# Nanobody replacements at the surface of DarP

The target is the dual-action ribosomal maturation protein DarP from a BD1-7 clade bacterium, or possibly one domain of it: MTDNENIDDDGLELKSKTQIKREVEALQHLGKLLLEVPDAVYKSFPIPAELDSALQETRRIKSNQALKRQYQYIGKVMRRIDAEPIQQAYDDYKNGRKKLAREFQRLEEVRDQLVTGDQDALNQVIAEFPAVDIQQLRQLIRAAQQEKKLNKPPKNYRKLFQVLKSLKEEST

The binder is a nanobody that starts as: QVQLQESGGGLVQAGGSLRLSCAASGNTEGLPYMGWYRQAPGKEREFVAAISDSGRTYYADSVKGRFTISRDNAKNTVYLQMNSLKPEDTAVYYCASLLELYWGQGTQVTVSS

The mostly helical site draws on three stretches of DarP: Pro38 to Pro46, Pro85 to Phe104, and Lys165 to Ser171. Numbering is sequential along each chain, rather than following an antibody scheme. All structures here are predicted, and every binding outcome is computed from them, not measured. Each round modifies the working design, meaning the best so far, and replacements always refer to the binder.

## Round 1: L98V

Leu98, in the binder's CDR3 loop, only grazes DarP's Ala40 and Val41. Should L98V be considered a predicted gain-of-binding variant?

Result: No, it is predicted to be neutral, and Leu98 stays. Valine rests against the target's Val41, so a smaller hydrophobic side chain seems sufficient.

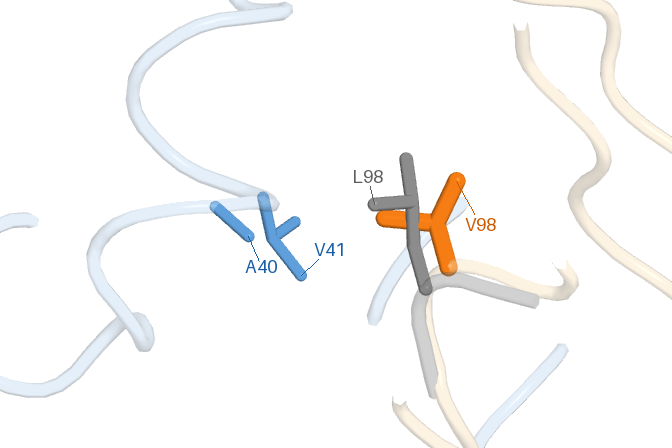
L98V beside DarP's Ala40 and Val41, with the old side chain gray, the new one orange and target residues blue. These views use one predicted model apiece and draw its polar contacts as dashes; the text follows the consensus of the predictions, so the two can differ.

## Round 2: L98G and L101V

Like Leu98, CDR3's Leu101 lightly brushes the target's Ala40. Could L98G with L101V give a tighter predicted hold?

Result: No, a far looser one, and the pair is dropped. No reliable pose emerges. Trimming both side chains may leave the loop poorly supported.

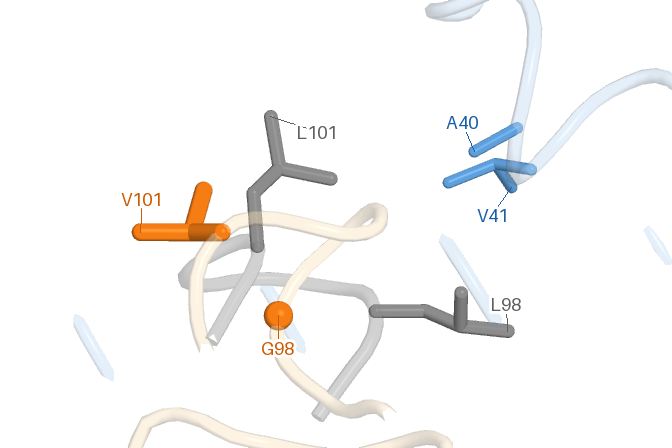
L98G and L101V, overlaid on the earlier pose, near DarP's Ala40 and Val41.

## Round 3: S52M and D53G

In CDR2, Ser52 hydrogen-bonds to DarP's Asp92, and Asp53 forms a salt bridge with its Lys99. Is the S52M, D53G variant predicted to bind less well than the working design?

Result: Yes, far less well, so it is discarded. Its placement is uncertain, but neither new side chain can supply the old polar interaction, a plausible cause.

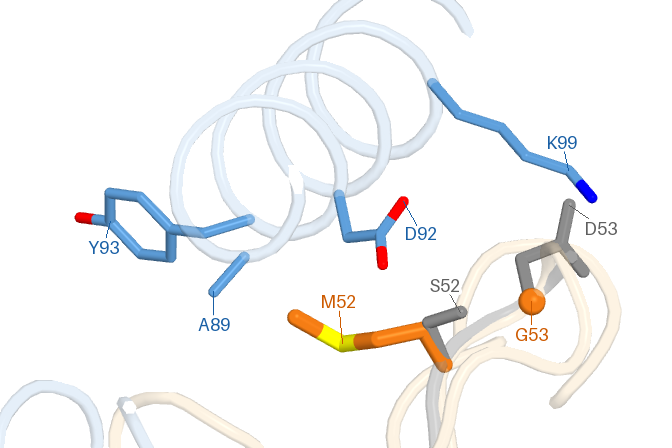
S52M and D53G, overlaid on the earlier pose, near DarP's Asp92 and Lys99.

## Round 4: R56N

CDR2's Arg56 lies against the target's Gln88 and makes a salt bridge with its Asp92. What happens to predicted binding with R56N?

Result: It improves greatly, and Asn56 joins the working design. Asparagine nestles against Asp92 and hydrogen-bonds to it, while the binder's Glu29 gains a salt bridge to DarP's Arg106. A short polar group may fit here better than a long, flexible charged one.

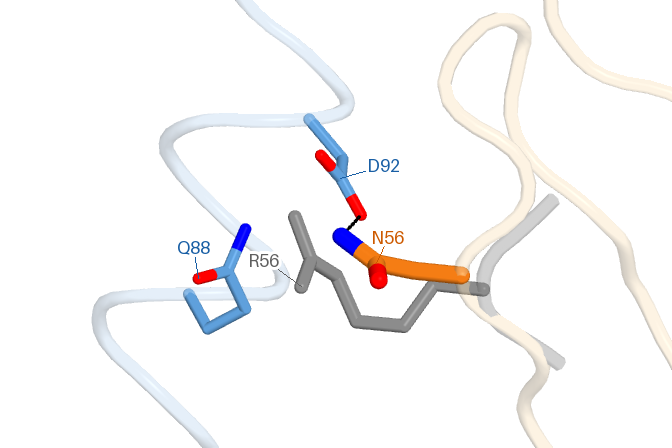
R56N with DarP's Gln88 and Asp92.

## Round 5: E29R and Y58H

CDR1's Glu29 sits against DarP's like-charged Glu103 but forms salt bridges with its Arg106 and Lys168. CDR2's Tyr58 touches the target's Ser44 and Ala89 and hydrogen-bonds to its Asp92. Are E29R and Y58H together expected to gain binding?

Result: No, a large loss is predicted, with no dependable pose, and neither is kept. Arginine would face two positive charges, and histidine lacks tyrosine's reach; either could be responsible.

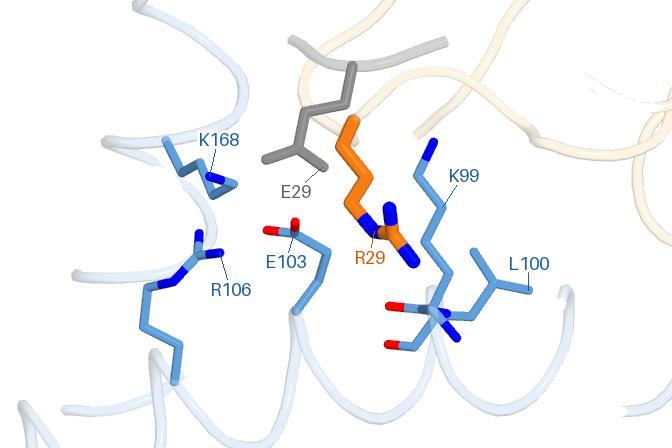
E29R, overlaid on the earlier pose, among DarP's Glu103, Arg106 and Lys168.

## Round 6: E29Q

This replacement removes the charge from the same Glu29 while preserving its shape. Could E29Q tighten the modelled hold?

Result: No, the modelled hold is much looser, and Glu29 stays. Glutamine still touches DarP's Glu103 but loses both salt bridges. In this design, they apparently outweigh the nearby repulsion.

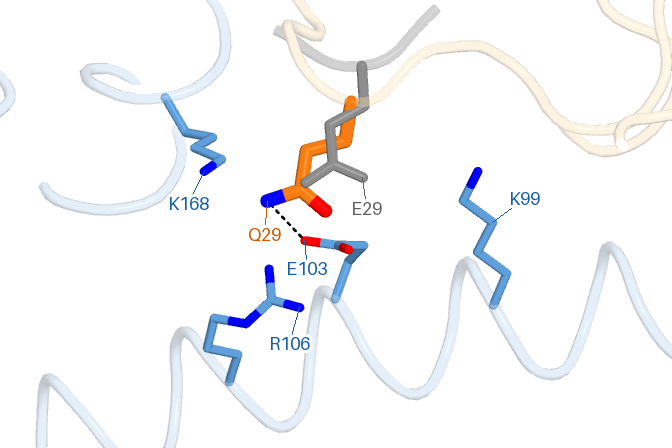
E29Q among DarP's Glu103, Arg106 and Lys168.

## Round 7: Y33F and E100L

CDR1's Tyr33 contacts DarP's Val41 and hydrogen-bonds to its Ser44. CDR3's Glu100 rests on the target's Leu100. Is the Y33F, E100L variant expected to bind less well?

Result: No, about as well in the prediction, so the working design is unchanged. Phenylalanine gives up the hydrogen bond and meets DarP's Phe45 and Tyr93, while the new leucine keeps glutamate's contact. Gains and losses may cancel.

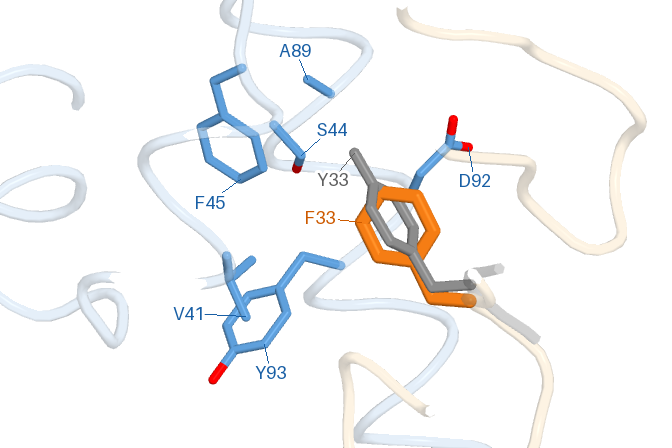
Y33F near DarP's Ser44, Phe45 and Tyr93.

## Round 8: Y58E

The binder's Tyr58 spans DarP's Ser44, Ala89 and Asp92. What does Y58E do to computed binding?

Result: Computed binding becomes much weaker, with no convincing pose, and Tyr58 stays. Glutamate probably sacrifices the ring's packing and puts a repelling charge beside Asp92.

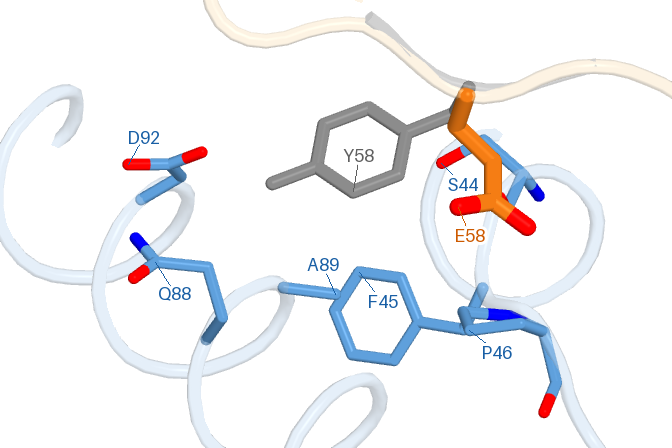
Y58E, overlaid on the earlier pose, near DarP's Ser44, Ala89 and Asp92.

## Round 9: G30L and E100L

CDR1's Gly30 has no consistent target contact, and the binder's Glu100 touches DarP's Leu100. Should G30L with E100L count as a predicted gain?

Result: Yes, predicted binding improves, and both are carried forward. Leu30 reaches DarP's Leu100, Glu103, Phe104, Lys168 and Glu169, and the binder's Leu100 touches the target's Leu100 and Phe104. Together they likely bury a hydrophobic patch. The binder's Glu29 loses its bridge to Arg106.

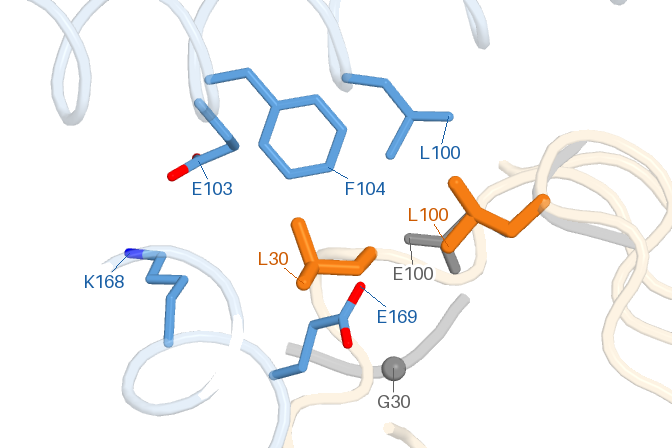
G30L and E100L by DarP's Leu100 and Phe104, with the old binder overlaid on the new pose.

## Round 10: L98N and Y102N

The binder's Leu98 skims DarP's Ala40 and Val41, while CDR3's Tyr102 lies against its Glu169 and hydrogen-bonds to it. Could L98N with Y102N give a firmer predicted grip?

Result: No, a far weaker one, without a trustworthy pose, and both are dropped. Asparagine may be too polar at 98, too short at 102, or both.

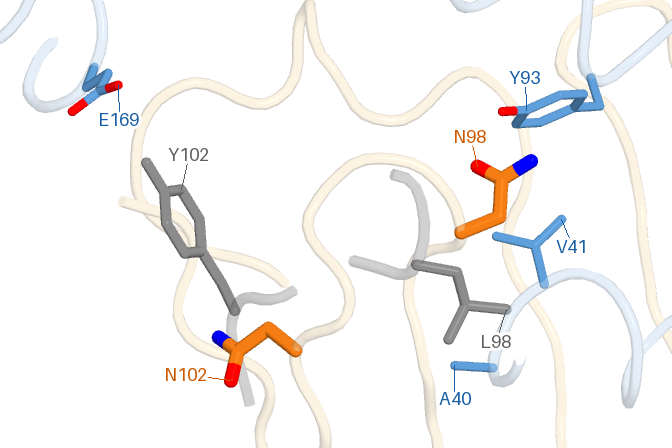
L98N and Y102N with DarP's Ala40, Val41 and Glu169.

## Round 11: Y33V and L100A

The binder's Tyr33 hydrogen-bonds to DarP's Ser44, and its Leu100 covers the target's Leu100 and Phe104. Does the Y33V, L100A variant bind less well in the prediction?

Result: Yes, predicted binding is far poorer, and the pair is rejected. The pose is unresolved, but shrinking both side chains probably removes too much packing.

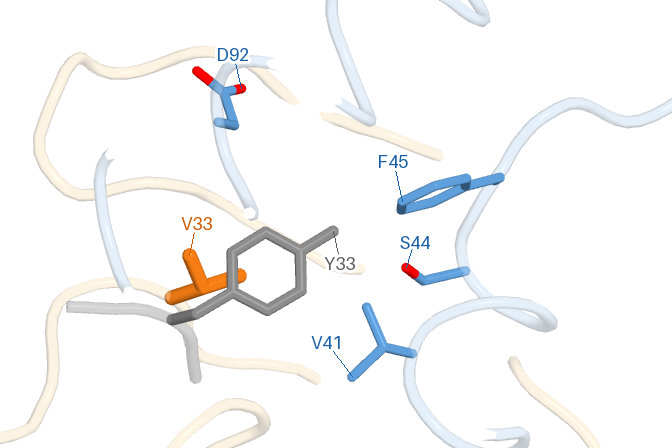
Y33V near DarP's Val41, Ser44 and Phe45.

## Round 12: E29S

The binder's Glu29 now lies near DarP's Glu103 with no salt bridges. What happens to predicted binding with E29S?

Result: It is roughly unchanged, and Glu29 remains. Serine makes no lasting contact. Unlike in round 6, there are no bridges to lose, which may explain the tolerance.

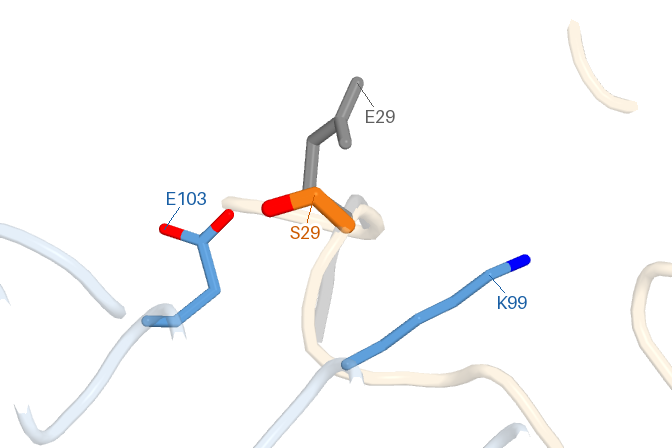
E29S near DarP's Lys99 and Glu103.

## Round 13: L98F

The binder's Leu98 still makes only glancing contact with DarP's Ala40 and Val41. Is L98F a predicted gain-of-binding variant?

Result: No, it is predicted to lose binding and is set aside. The ring reaches the target's Val41 and Ser44, but the binder's Asn27 loses contact with DarP's Lys168 and Glu169. Extra bulk may nudge the nanobody out of position.

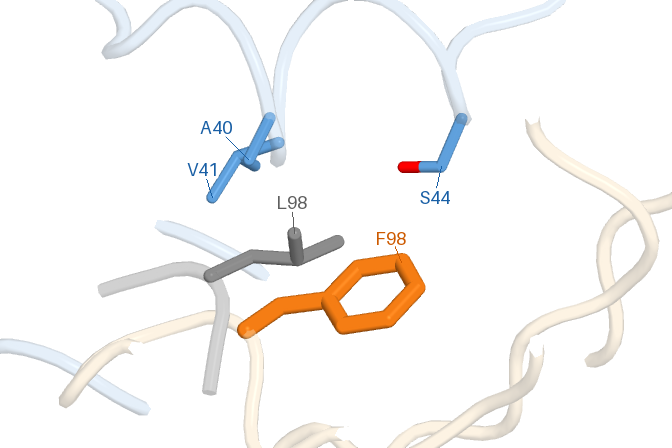
L98F with DarP's Ala40, Val41 and Ser44.

## Round 14: L30N

The binder's Leu30 sits among DarP's Leu100, Glu103, Phe104, Lys168 and Glu169. Could L30N strengthen the modelled hold?

Result: No, the modelled hold loosens, and Leu30 stays. Of those partners, asparagine retains only Leu100 and Glu103. A new salt bridge from the binder's Glu29 to Lys168 does not compensate, suggesting that hydrophobic packing at 30 matters in its own right.

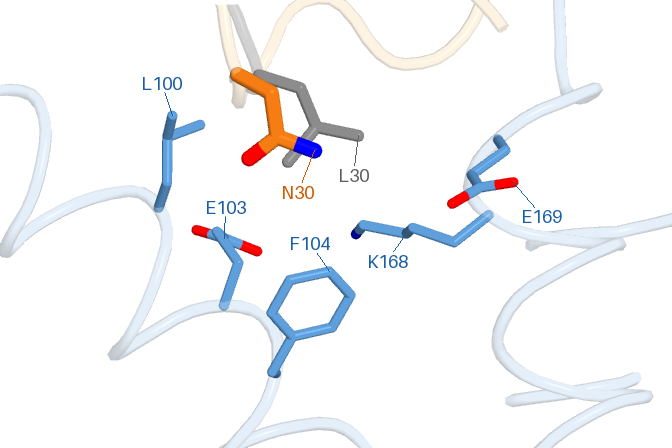
L30N among DarP's Leu100, Glu103, Phe104, Lys168 and Glu169.

## Round 15: E29Y and S52Y

The binder's Glu29 neighbors DarP's Glu103, and its Ser52 hydrogen-bonds to the target's Asp92. Is the E29Y, S52Y variant predicted to bind less well?

Result: Yes, less well, so neither is retained. Tyr29 meets DarP's Leu100, and Tyr52 lies against its Asp92 and Tyr93 without the hydrogen bond. The pose shifts, perhaps to accommodate the rings, and backbone hydrogen bonds near the target's C-terminus break.

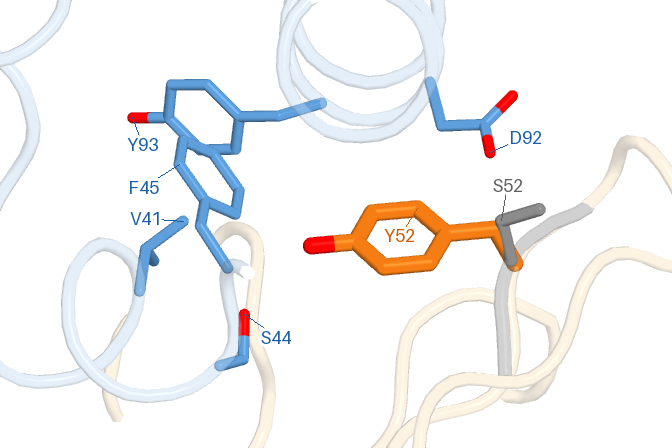
S52Y near DarP's Asp92 and Tyr93.

## Round 16: S54V and L101Y

CDR2's Ser54 hydrogen-bonds to DarP's Asp92, while the binder's Leu101 just brushes the target's Ala40. What happens to predicted binding with S54V and L101Y?

Result: It improves, and both are adopted. Val54 only skims DarP's Asp92 and Lys99, while Tyr101 rests on its Pro38. The binder's Ser25 and Gly26 take over from Asn27 in hydrogen-bonding to the backbone of DarP's Glu169. Aromatic rings pack well against proline, which may help, but neither replacement is tested alone.

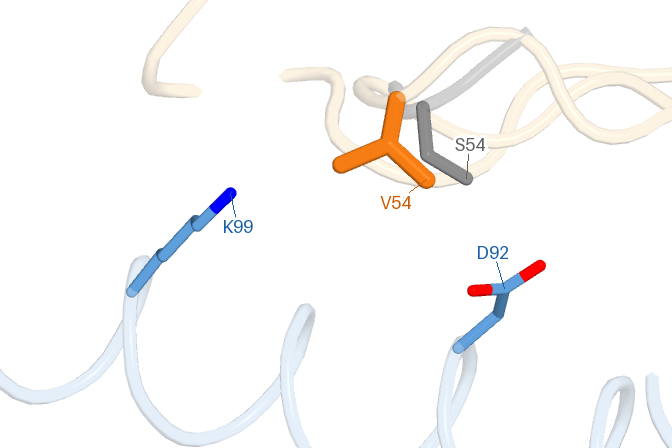
S54V near DarP's Asp92 and Lys99.

## What DarP wants from a binder

The best design carries G30L, S54V, R56N, E100L and L101Y. It has a confidently modelled interface and is predicted to bind far better than the start: QVQLQESGGGLVQAGGSLRLSCAASGNTELLPYMGWYRQAPGKEREFVAAISDVGNTYYADSVKGRFTISRDNAKNTVYLQMNSLKPEDTAVYYCASLLLYYWGQGTQVTVSS

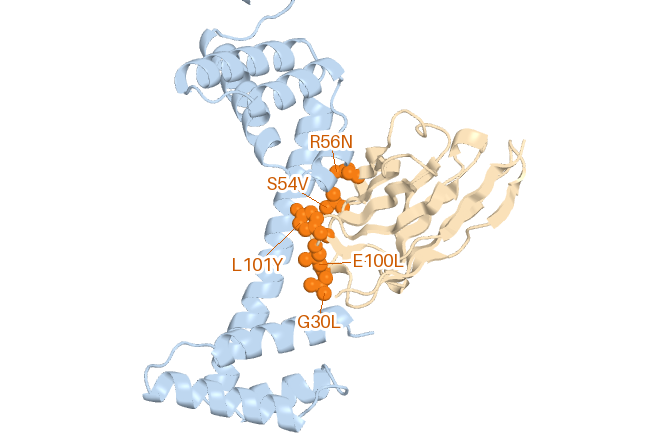
The final complex, with DarP pale blue, the binder pale orange and side chains that differ from the start as orange spheres.

The predictions favor leucines at binder positions 30 and 100, covering the hydrophobic patch around DarP's Phe104. Around the target's Asp92 they favor hydrogen-bond donors: Ser52, Tyr58 and especially Asn56, the one replacement that brings a large predicted gain by itself. The binder's Asp53 pairs with DarP's Lys99, and its Leu99 lies against the target's Tyr93, Gly96 and Arg97.

The binder's tyrosines at 33, 101 and 102 meet DarP's Ser44, Pro38 and Glu169 respectively, though their individual contributions are not isolated. Position 98 suits a medium-sized aliphatic residue, and the charge at 29 seems to matter only while it forms salt bridges.

The predictions disfavor an acid at 58, a polar residue at 30 and a bulky ring at 98. Paired replacements that strip away CDR2's polar contacts or shrink the hydrophobic side chains of CDR3 also fare poorly.